# Substitutions in a minibinder against a *Floricoccus* YdhG-like domain-containing protein

Target sequence: MAQSSATKEQKKYFEFAKNKVHEIWPTTVEKISYAMPAFYPDEKAKGRQLLIYLSLNKKWLGFYPMPAFINANEPLLNELNLNFSKGAIQIPYDTSKDILTDLLERAIEFNGRKYLEDK

Starting 63-residue minibinder: SRAFYRLLILQTIPYYYGNNPGISVDLDPEEEEDEDDENDPDFKAFKKVLRKNLMMKIKDYLS

Here is the predicted structure of the unmutated complex.
Amino acid sequence: MAQSSATKEQKKYFEFAKNKVHEIWPTTVEKISYAMPAFYPDEKAKGRQLLIYLSLNKKWLGFYPMPAFINANEPLLNELNLNFSKGAIQIPYDTSKDILTDLLERAIEFNGRKYLEDK
Amino acid sequence: SRAFYRLLILQTIPYYYGNNPGISVDLDPEEEEDEDDENDPDFKAFKKVLRKNLMMKIKDYLS
């Protein structure tokens, strides 16, 4: 199914991203929602209190940092020549790990800070 | 159908996590459980984006 369409290199890229989330936010809890990994800041977080979603898609890594992050960072996304919508960024698998890491750090800080402030 | 939908969601466990029986799975992601979530238009828009990705995966499964 979806696994049969992902290459070994694409799976490594996804695993790098997944491990990086835990490095950036050590209390991260993973769940499956919408048939893809959802990353929450801790065990008590629910619903809209998430950090990001990631999806191992055929043509790109699906990166879902929610609309508010994207709205705040459209100039950066355009500079990086990334395709995005109101809650999703398409990360080509040949995107450098440095760029991916920078985006993950920015999104997790943005959404994680909101979680801590709203508590 | 809801059963087919849930089967697809459960297939993601081995895809992303191998044989890890401890992973939590949300089988009804469209269901609102919190009034704050229901009253958040940005989050509701976000769920539409997530649903679109899920539909893409269903289409790929059926092809």

In the starting model, binder helix 1 lay against target Ile32, Ala35 and Leu56, and the following loop paired with the backbone of target Ile32. An acidic stretch faced target Lys46 and Arg48, while helix 3 covered a hydrophobic patch including target Met36, Tyr53 and Tyr64. All structures and binding outcomes were computed predictions, not measurements. Each mutant was compared with its parent, the best design so far.

## The helices and the loop after helix 1

With G22K, the binder was predicted to bind about equally well. Neither glycine nor lysine made steady target contact from this loop position, and the parent was retained.

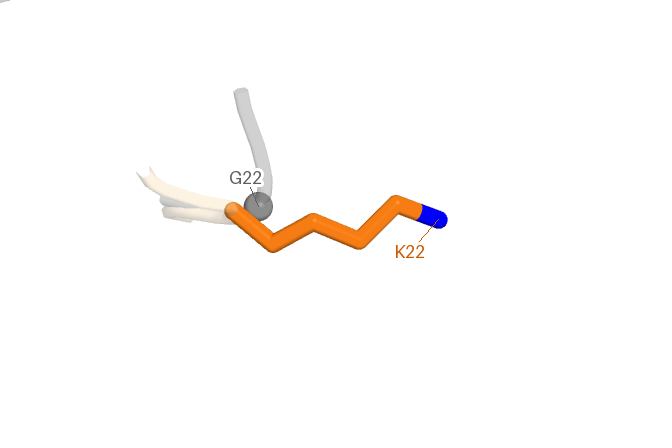
G22K, with no target residue near enough to draw; close-ups show old side chains in gray, new ones in orange and target residues in blue. Throughout, dashed lines are the polar contacts of just the one model drawn; only those that persist from model to model count as bonds in the text.

Y15E with D36V was flagged as probably neutral for predicted affinity. In helix 1, Tyr15 had packed against target Gln3, Ala6 and Leu56 and hydrogen-bonded to the Leu56 backbone, whereas glutamate reached only target Ser4. Binder Lys57 gained a bond to that backbone, possibly compensating, and Asp36 in helix 2 had only grazed target Arg48. Neither substitution was kept.

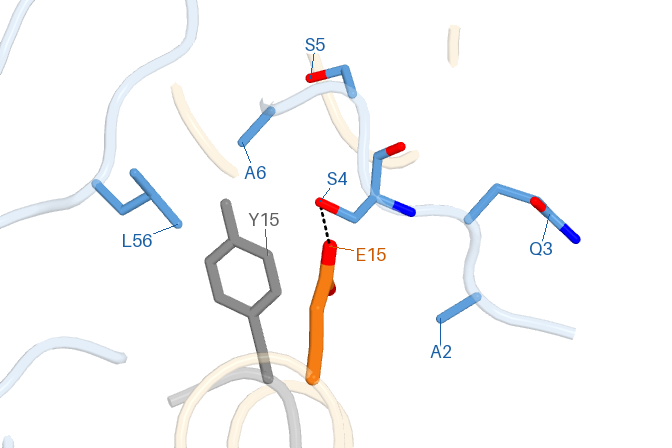
Y15E with target Gln3, Ser4, Ala6 and Leu56.

With S24E and F43Y, the modeled association improved, and this mutant became the parent. Loop residue Glu24 kept the backbone bond to target Ile32 and added a salt bridge to target Lys31. In helix 3, Tyr43 preserved packing against target Gly47, Arg48 and Leu50 and also reached Met66. Charge pairing, broader packing or both could explain the gain.

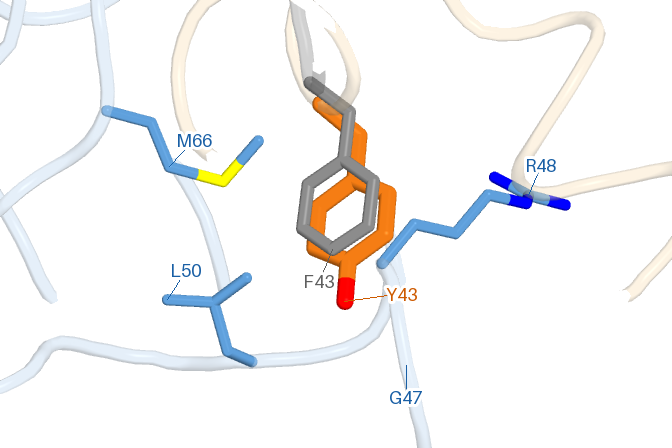
F43Y with target Gly47, Arg48, Leu50 and Met66.

The N53R mutant was expected to bind more avidly than its parent and was carried forward. Asn53 in helix 3 had only brushed target Met36 and Tyr64. Arginine packed against both and hydrogen-bonded to target Tyr64 and the Tyr34 backbone, suggesting that its length let it cover nonpolar surface while reaching polar partners. Binder Tyr5 also engaged target Tyr34.

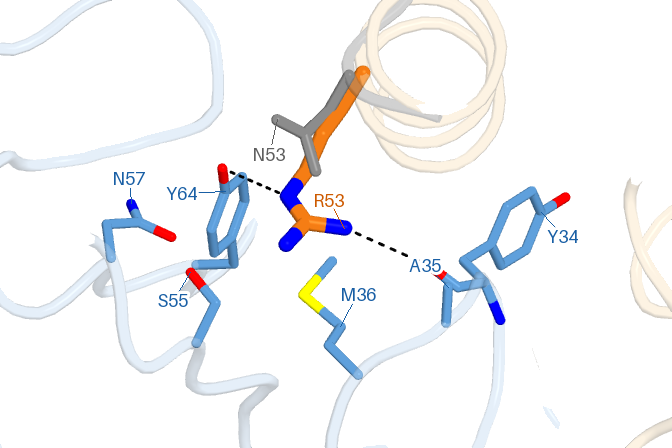
N53R with target Tyr34, Met36 and Tyr64.

When modeled, T12V appeared to impair binding and was dropped. Thr12 in helix 1 had hydrogen-bonded to target Gln3 and packed against Ile32 and Ala35. Valine kept only marginal contact with target Ala35, and the binder shifted. Since the side chains are similar in size, the hydroxyl probably mattered.

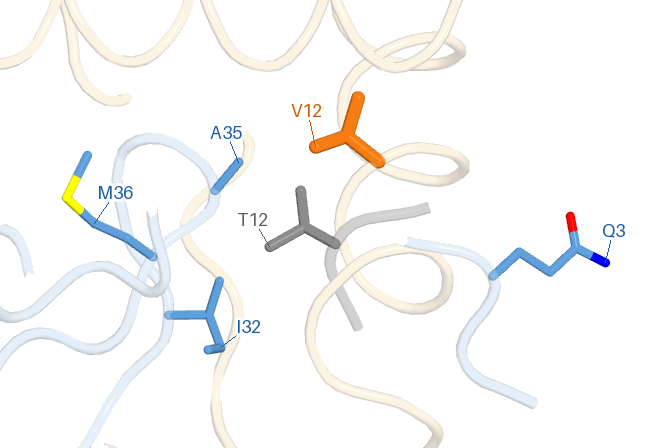
T12V with target Gln3, Ile32 and Ala35.

The binder with I13T and R53G underperformed the parent in predicted binding. Thr13 in helix 1 still met target Ile32, but Gly53 lost arginine's hydrogen bonds and most of its packing. This pointed to position 53, although the substitutions were not separated.

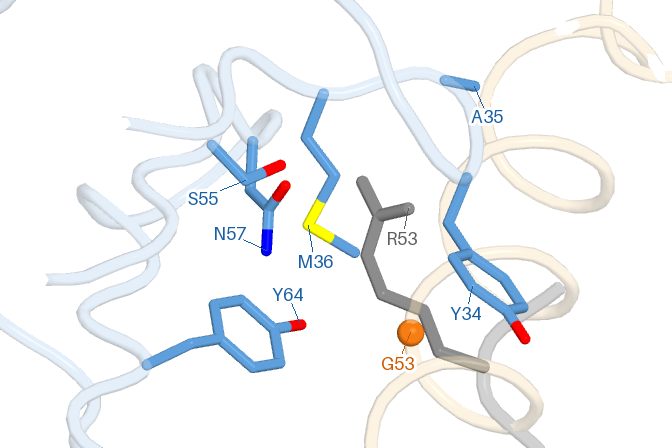
R53G with target Tyr34, Met36 and Tyr64.

## The hydrophobic patch and its basic edge

With F46S, the binder was predicted to bind far worse. Phe46 in helix 3 had contacted target Leu50, Tyr53, Tyr64, Met66 and Pro67. The mutant could not be placed reliably, plausibly because serine was too small to cover this surface.

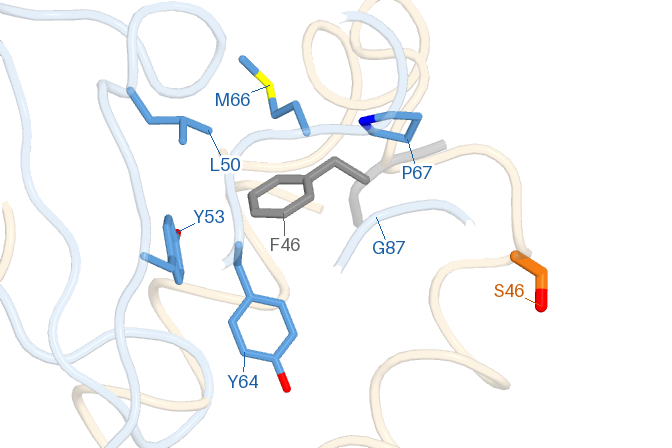
F46S overlaid on the parent's pose, with target Leu50, Tyr53, Tyr64, Met66 and Pro67.

D40E was flagged for a large loss of predicted affinity. Loop residue Asp40 had rested against target Arg48 and formed a salt bridge with target Lys114. Glutamate preserves the charge, so its extra length may have fitted poorly, but no dependable binding geometry emerged to show why.

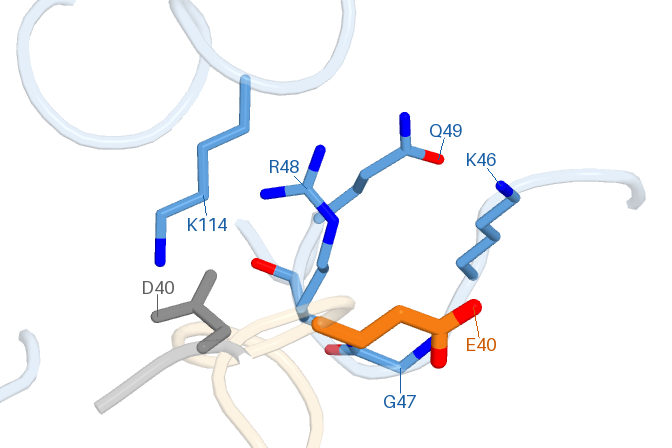
D40E overlaid on the parent's pose, with target Lys46, Arg48 and Lys114.

With L50Y, the modeled association deteriorated sharply. Like leucine, tyrosine at this helix 3 position contacted target Tyr34, Met36, Tyr53 and Tyr64. However, binder Asp26 and Pro29 lost hydrogen bonds to target Ser33 and Tyr34, suggesting that the larger ring disturbed the neighboring loop.

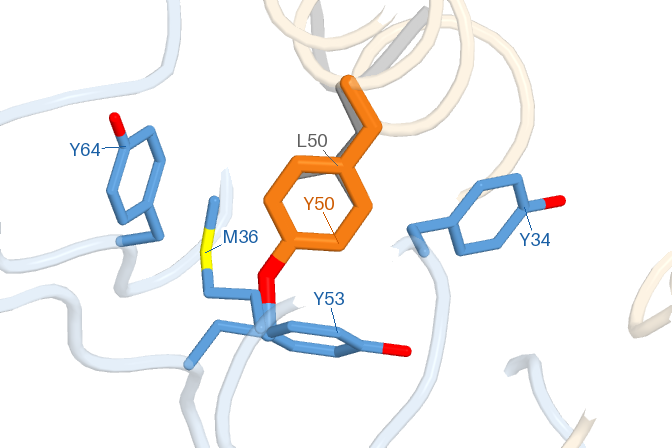
L50Y with target Tyr34, Met36, Tyr53 and Tyr64.

The L8F and F46Q double mutant was expected to bind much like the parent, which was retained. Phe8 in helix 1 met target Ala35, as leucine had. Gln46 kept most of the ring's contacts and hydrogen-bonded to the backbones of target Met66 and Gly87. Unlike serine, glutamine was apparently long enough to occupy the site, though compensation by L8F remained possible.

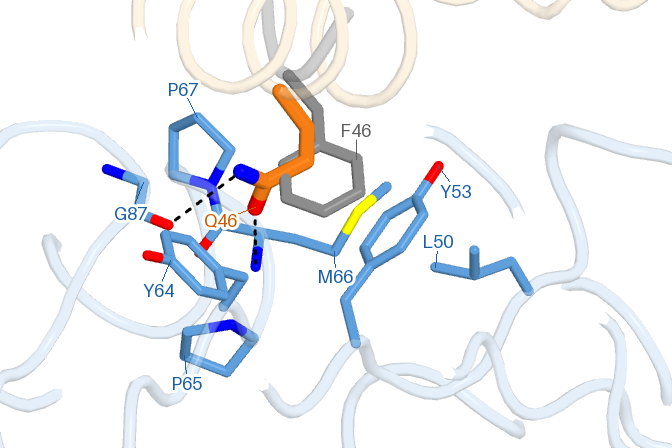
F46Q with target Tyr53, Tyr64, Met66, Pro67 and Gly87.

In the model, L50E appeared to impair binding severely. Glutamate stayed against target Tyr34, Met36 and Tyr64 but lost Tyr53. Burying a charge without a partner in this largely nonpolar setting was the likely cost.

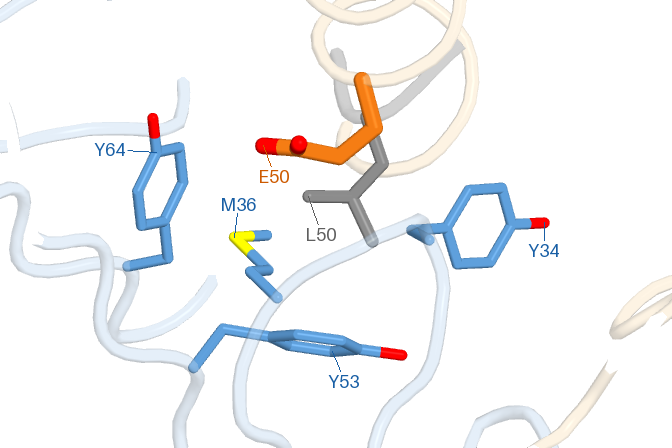
L50E with target Tyr34, Met36, Tyr53 and Tyr64.

## Helix 1 and the margins of the patch

The binder with I13A and A45R fell short of the parent in computed binding. Ala13 gave up most of isoleucine's packing against target Ile32, while Arg45 in helix 3 firmed up a glancing contact with target Pro67. The loss along helix 1 may have outweighed that gain.

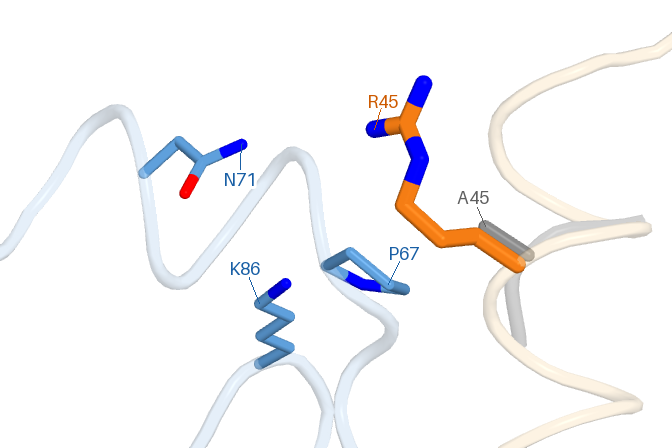
A45R with target Pro67, Asn71 and Lys86.

With Y43L, the binder was predicted to bind worse. Tyrosine had lain against target Gly47, Arg48 and Leu50, whereas leucine only skimmed Arg48 and Pro67. Binder Asp37 and Asp40 also lost contacts with target Arg48, so an aromatic ring may help organize this edge.

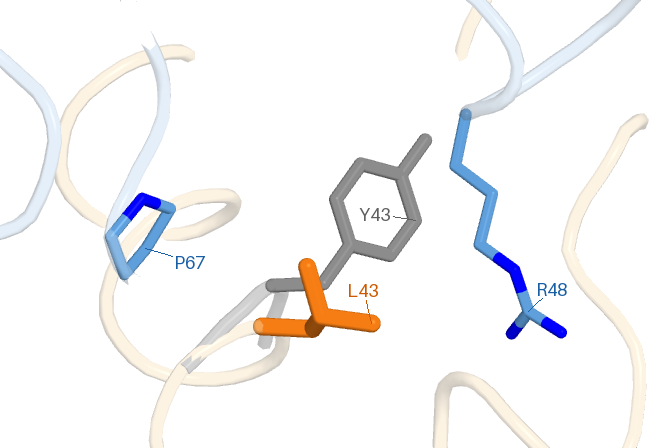
Y43L with target Arg48 and Pro67, the parent overlaid on the mutant's pose.

Y15L with D37Q was flagged for a loss of predicted affinity. Leu15 kept only the packing against target Leu56, and Gln37 in helix 2 lost aspartate's packing and hydrogen bond with target Arg48. Because an earlier mutant had tolerated losing Tyr15, D37Q was a plausible but unisolated cause.

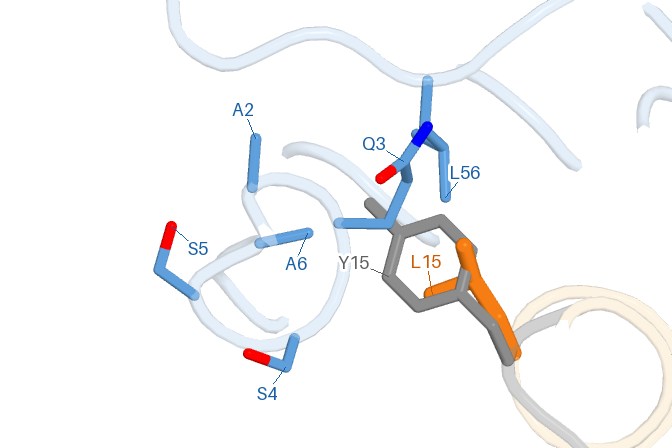
Y15L with target Gln3, Ala6 and Leu56.

With D42F and V49Y, both in helix 3, the modeled association deteriorated greatly. Phe42 met target Pro67 but forfeited aspartate's salt bridge to target Lys114 and hydrogen bond to the Ala68 backbone. Tyr49 kept valine's contact with target Tyr64 and exchanged Gly87 for Ala88. Lost polar contacts or added bulk could have been responsible.

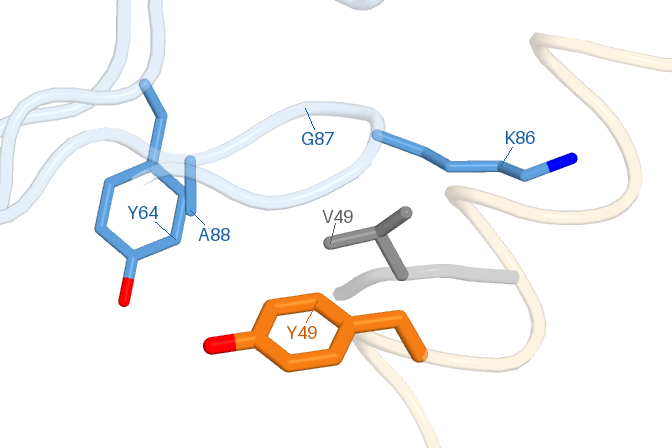
V49Y with target Tyr64, Gly87 and Ala88.

The D40A and R53D double mutant was expected to bind less avidly than the parent. Ala40 lost hold of target Arg48 and Lys114. Asp53 still packed against target Met36 and Tyr64 and hydrogen-bonded to Ser55 and Tyr64, but no longer reached the target's Tyr34 backbone, and the binder shifted. Either substitution could have contributed.

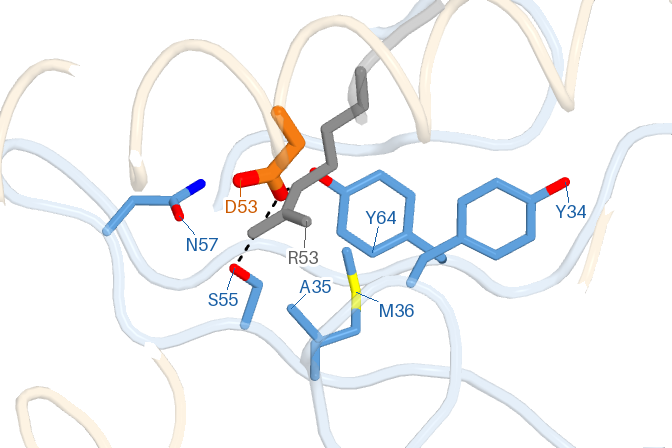
R53D with target Tyr34, Met36, Ser55 and Tyr64.

## The whole interface

The best design carried S24E, F43Y and N53R and was predicted to bind far better than the start, with a confidently modeled interface.

Final sequence: SRAFYRLLILQTIPYYYGNNPGIEVDLDPEEEEDEDDENDPDYKAFKKVLRKRLMMKIKDYLS

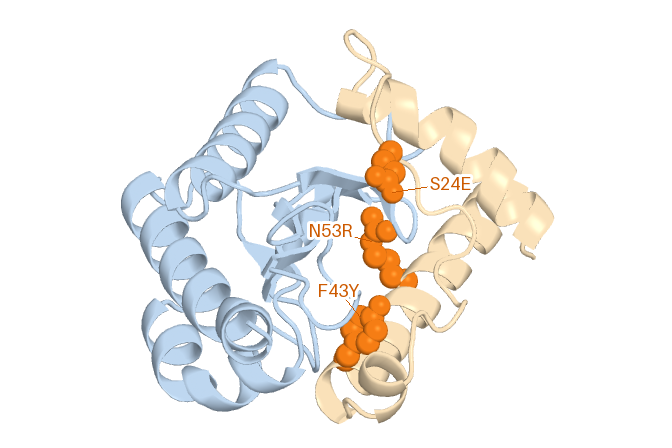
The final complex, with the target pale blue, the binder pale orange and the side chains changed from the start as orange spheres.

On the hydrophobic patch, the predictions favored leucine at binder position 50, phenylalanine or possibly glutamine at 46, and arginine at 53. Along the target's basic edge, they favored an aromatic ring at 43 and aspartate at 40, and probably at 37 and 42. Near target Ile32, they favored threonine at 12 and, less certainly, isoleucine at 13 and glutamate at 24. They disfavored a bulky ring or negative charge at 50, serine at 46, a longer acid at 40 and removal of the hydroxyl at 12.